# Designing a nanobody against Imm1

The target is immunity protein Imm1 from Variovorax.

Target sequence: MIDVTLNGELRAVASPQALRTALARFDADLPHYELWLCVPDGPSLCMLRSGPDAWLMHLRHPGDPGFTSEGDTARDGVAHYTLSNGQVDEYPLAWCIGLPRCHDAVVHFFASAGGRFDGVAWRES

Starting nanobody: QVQLVESGGGLVQPRGSLRLSCAASGFTSGIIYVSWYRQAPGKEREMVSTINIPPGQTNYSDSVKGRFTISRDNAKNTVYLHMNSLKPEDTAVYYCNAKTFSSSPWGQGTQVTVSS

Every structure and outcome here is a prediction, and none comes from a laboratory measurement.

Trial 1. K99->F, in the binder's CDR3, ranks far worse than the starting design, which remains the reference. The lysine only grazes target P65 and S125. With phenylalanine, the binder cannot be placed reliably on the target, so there are no trustworthy new contacts to explain the drop.

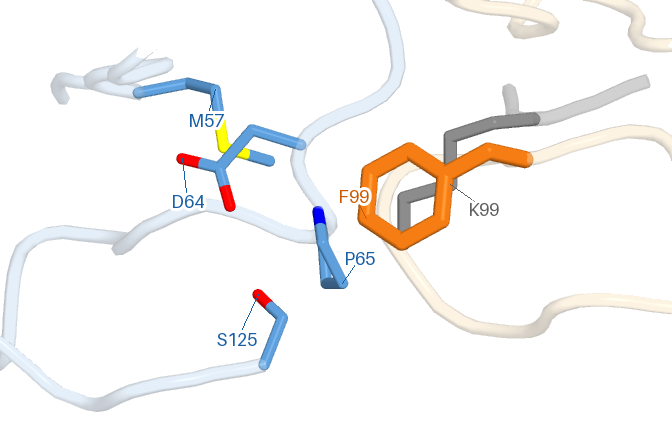
K99->F near target M57, D64, P65 and S125, with the old side chain in gray, the new one in orange and target residues in blue. Dashes in these pictures mark polar contacts in a single prediction; the text goes by what most predictions agree on, which may be fewer bonds.

Trial 2. P55->F, in CDR2, is expected to make a stronger binder. Proline touches only target C38, whereas phenylalanine spreads across D3, T5, W36, L37 and C38. The broad ring probably helps by covering strand surface that proline cannot reach. This design becomes the reference.

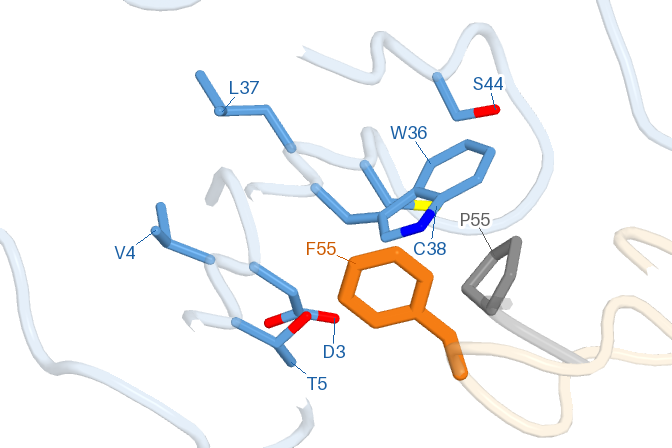
P55->F beside target D3, V4, T5, W36, L37 and C38.

Trial 3. F55->L, at the same position, ranks worse, so F55 stays. Leucine makes no lasting contact with the strand patch that the ring covers, and neighboring binder P54 loses its packing against target W36. Being hydrophobic is apparently not enough to hold this surface.

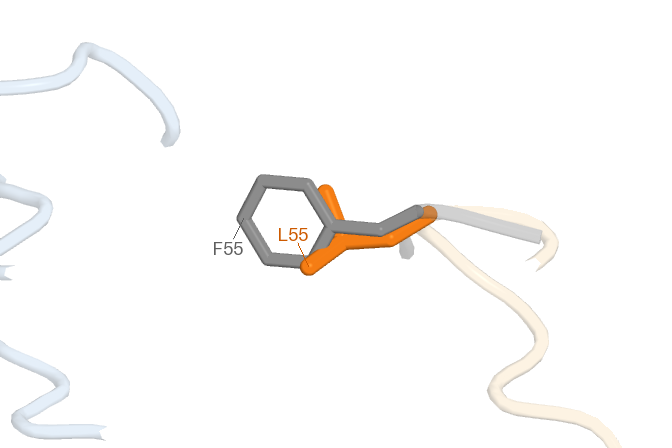
F55->L, with the old binder laid onto the new pose and no target residue near enough to draw.

Trial 4. N59->R, in CDR2, leaves the ranking about where it is. Asparagine just brushes target P62, while the longer arginine lies against H61 and hydrogen-bonds to it. The added contact brings no clear benefit, and the reference keeps N59.

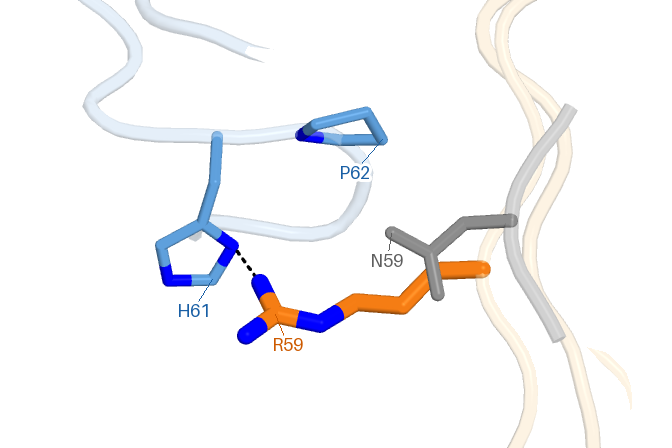
N59->R next to target H61 and P62.

Trial 5. With K99->Q, the design is expected to be a weaker binder. In the current reference, this CDR3 lysine rests against target M57 and P65 and donates a hydrogen bond to the P65 backbone. The shorter, uncharged glutamine only skims that area, and the missing bond is a plausible cost. K99 is retained.

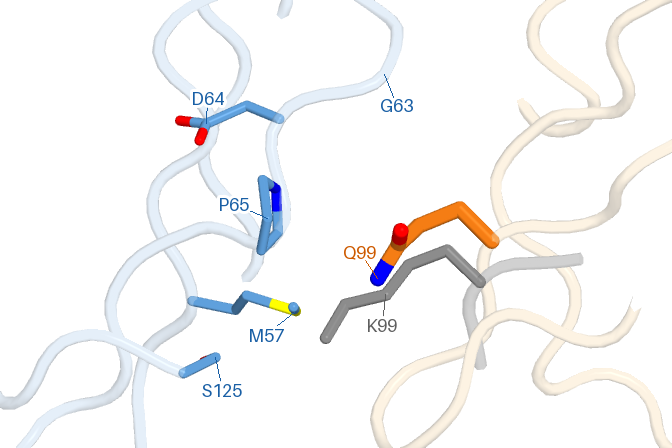
K99->Q among target M57, G63, D64, P65 and S125.

Trial 6. T58->D, in CDR2, makes no real difference to the ranking and is not carried forward. Threonine has only glancing contact with target D41, and aspartate finds no steady partner. This side chain seems to sit outside the working interface.

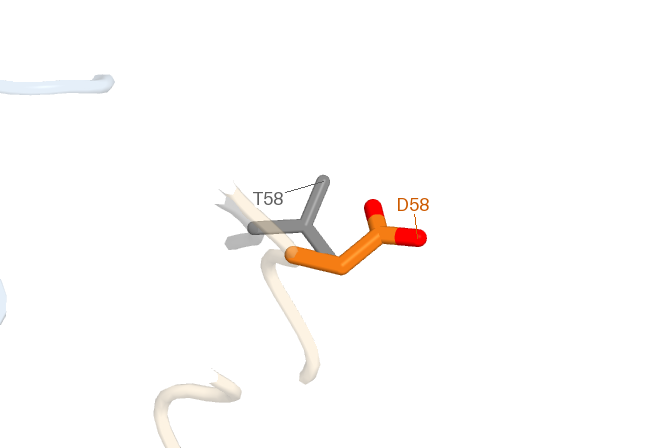
T58->D, with no target residue close enough to be drawn.

Trial 7. K99->M ranks worse, leaving the reference as it is. Methionine preserves the CDR3 lysine's packing against target M57 and P65 but cannot donate the hydrogen bond to the P65 backbone. Together with the glutamine result, this suggests that lysine's charged tip supplies something that packing alone does not.

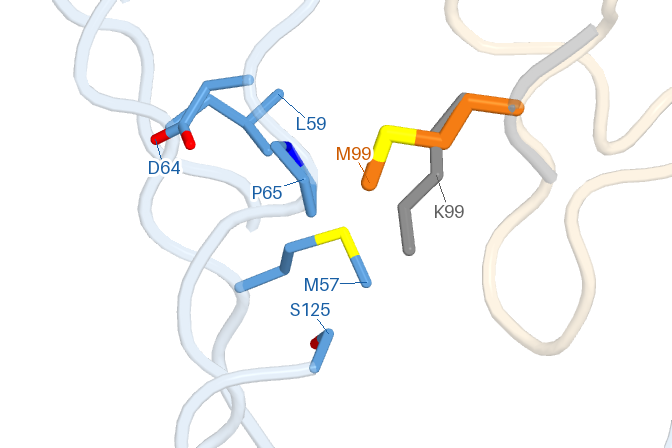
K99->M with target M57, L59, D64, P65 and S125.

Trial 8. S29->G, in CDR1, ranks better and joins F55 in the reference. Serine's packing against target L83 and Q87 disappears, as does its side-chain hydrogen bond to Q87. The backbone bond to Q87 survives, however, and binder G26 and T28 now make backbone bonds to it too. Glycine's flexibility may let the loop settle along the target strand.

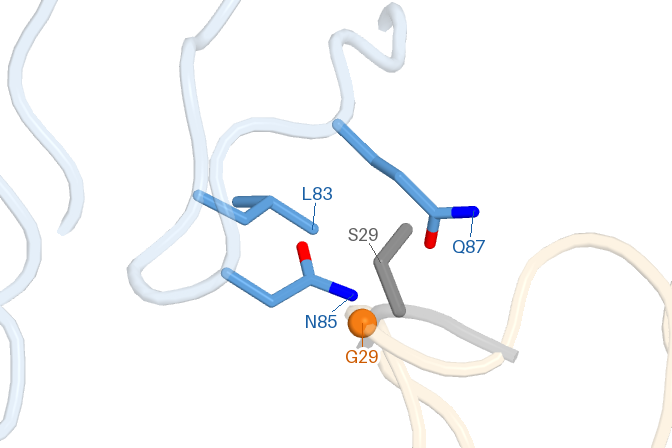
S29->G beside target L83, N85 and Q87.

Trial 9. F55->S comes out roughly level with the reference, which keeps F55. Serine touches only target C38, giving up the rest of the ring's patch, while binder Q57 gains a hydrogen bond to the backbone of target D41. That bond may compensate, though the contacts do not fully explain why serine is tolerated here when leucine, before G29 was present, ranks worse.

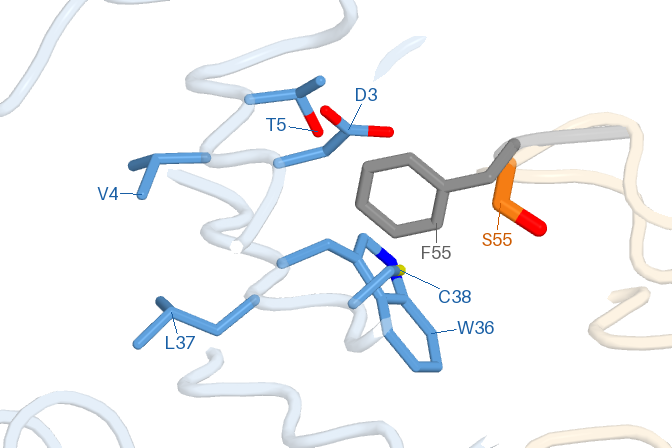
F55->S facing target D3, V4, T5, W36, L37 and C38.

Trial 10. After F101->Y, in CDR3, predicted binding is essentially unchanged. Both rings nestle among target W36, C46, L48, W55, M57 and Y91, and tyrosine adds hydrogen bonds to E34 and W36. These may merely repay the cost of taking its hydroxyl out of water. F101 stays.

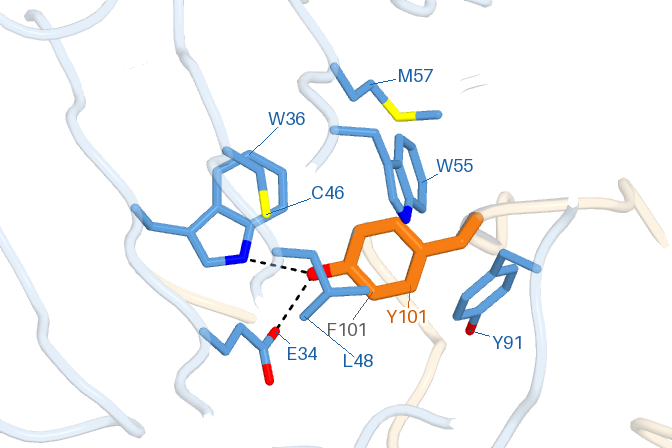
F101->Y amid target E34, W36, C46, L48, W55, M57 and Y91.

Trial 11. F27->L, in CDR1, ranks about the same and is set aside. Phenylalanine lies along target Q87, V88 and D89. Leucine contacts only Q87, making a backbone hydrogen bond to it while binder G26 loses its own. The ring's wider reach appears dispensable.

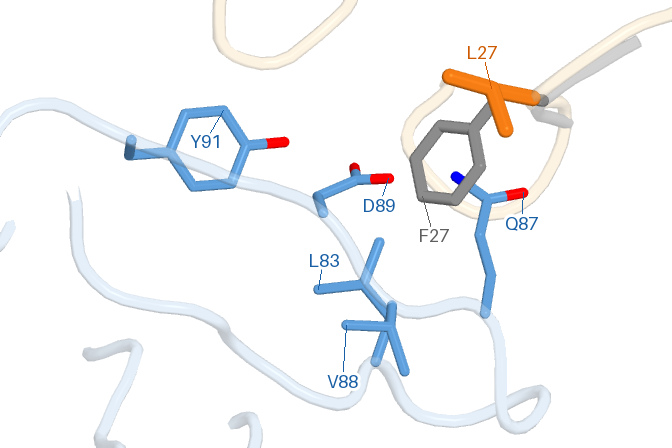
F27->L alongside target L83, Q87, V88, D89 and Y91.

Trial 12. G30->R, also in CDR1, is expected to give a weaker binder. Glycine hardly meets target L83, whereas arginine packs against it, forms a salt bridge with E34 and hydrogen-bonds to S84. Meanwhile, binder G26 and G29 lose their backbone bonds to target Q87. Fitting in the large side chain probably disturbs the loop more than the new contacts are worth, and G30 remains.

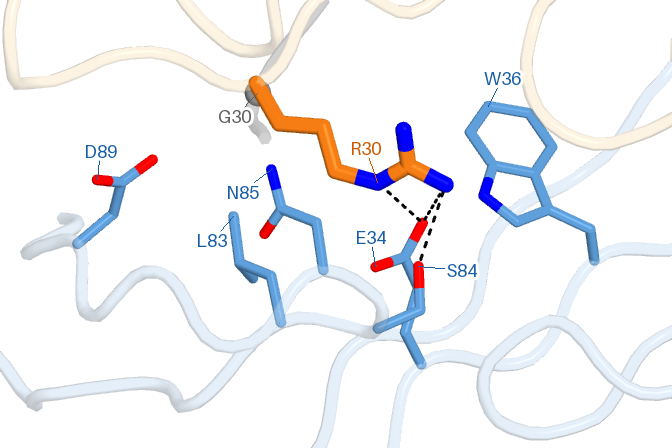
G30->R near target E34, W36, L83, S84, N85 and D89.

Trial 13. Y33->R neither raises nor lowers the ranking appreciably. The CDR1 tyrosine leans on target G63 and D64 and hydrogen-bonds to both backbones. Arginine keeps the G63 packing and the D64 backbone bond, which seems to be enough. The reference retains Y33.

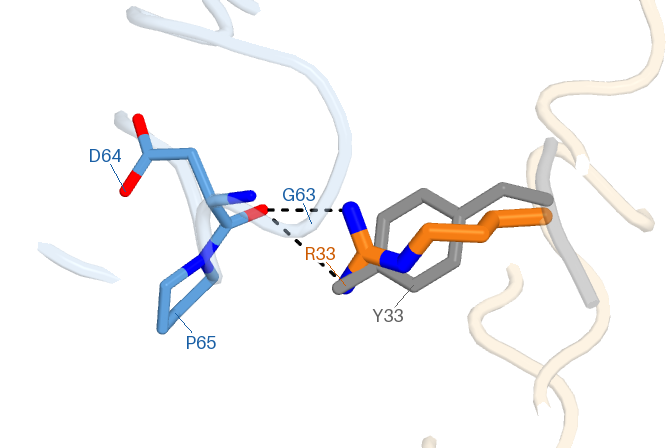
Y33->R by target G63, D64 and P65.

Trial 14. T50->L, in CDR2, ranks better and is carried forward. Threonine scarcely reaches target P62 and G63, but leucine sits against P62, a natural pairing of nonpolar surfaces. Binder N59 also gains packing against P62 and a hydrogen bond to target D41, and binder F55 picks up target V4. The benefit may therefore be spread across CDR2.

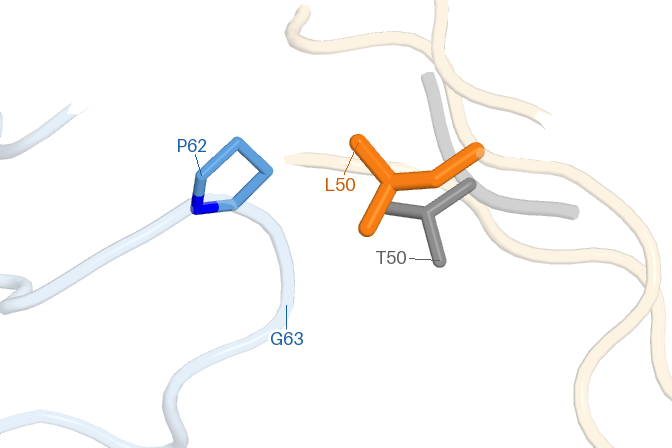
T50->L next to target P62 and G63.

Trial 15. P54->D, in CDR2, ranks worse and is dropped. Proline rests on target W36, while aspartate gives up that contact and brings a negative charge close to target E34. Repulsion is a likely cause, perhaps compounded by binder F55 losing contact with target V4 and L37.

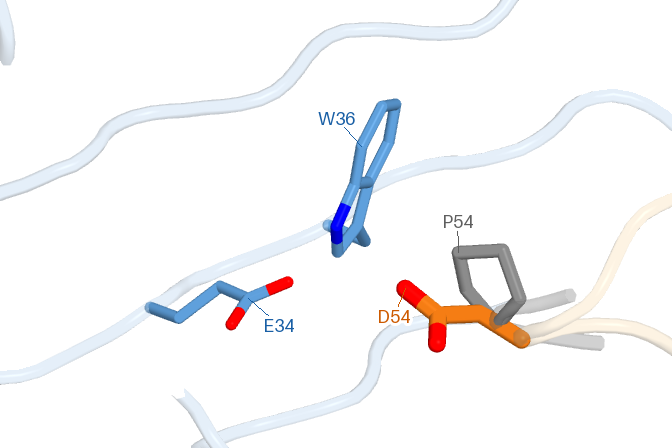
P54->D beside target E34 and W36.

The best design overall is the one from trial 14, carrying S29->G + T50->L + P55->F. It ranks far better than the start, and its interface is predicted with confidence.

Final sequence: QVQLVESGGGLVQPRGSLRLSCAASGFTGGIIYVSWYRQAPGKEREMVSLINIPFGQTNYSDSVKGRFTISRDNAKNTVYLHMNSLKPEDTAVYYCNAKTFSSSPWGQGTQVTVSS

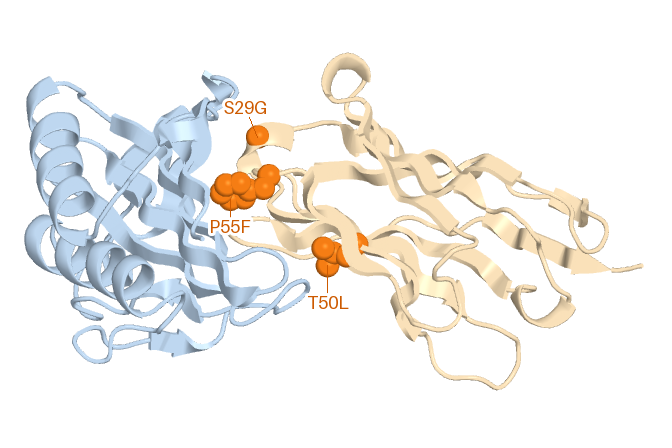
The whole final complex, with the target in pale blue, the binder in pale orange and the side chains that differ from the start as orange spheres.

Against Imm1, the predictions favor a binder that engages with all three CDRs. In CDR3, an aromatic ring at 101, either phenylalanine or tyrosine, fills the hydrophobic site around target W36, L48, W55 and Y91. Lysine at 99 reaches the backbone of target P65 and outranks every replacement tried. In CDR1, glycines at 29 and 30 appear to let the backbone bond to target Q87. Position 27 accepts phenylalanine or leucine, and position 33 accepts tyrosine or arginine as a hydrogen-bond donor to the target loop around D64.

In CDR2, the favored side chains are leucine at 50 against target P62, proline at 54 against target W36, and phenylalanine at 55 across the neighboring strands, although serine does about as well there in a design carrying G29.

The predictions argue against replacing binder K99, putting leucine at 55, placing a negative charge at 54 near target E34, or adding a bulky side chain at 30 that trades CDR1's backbone hydrogen bonds for a salt bridge.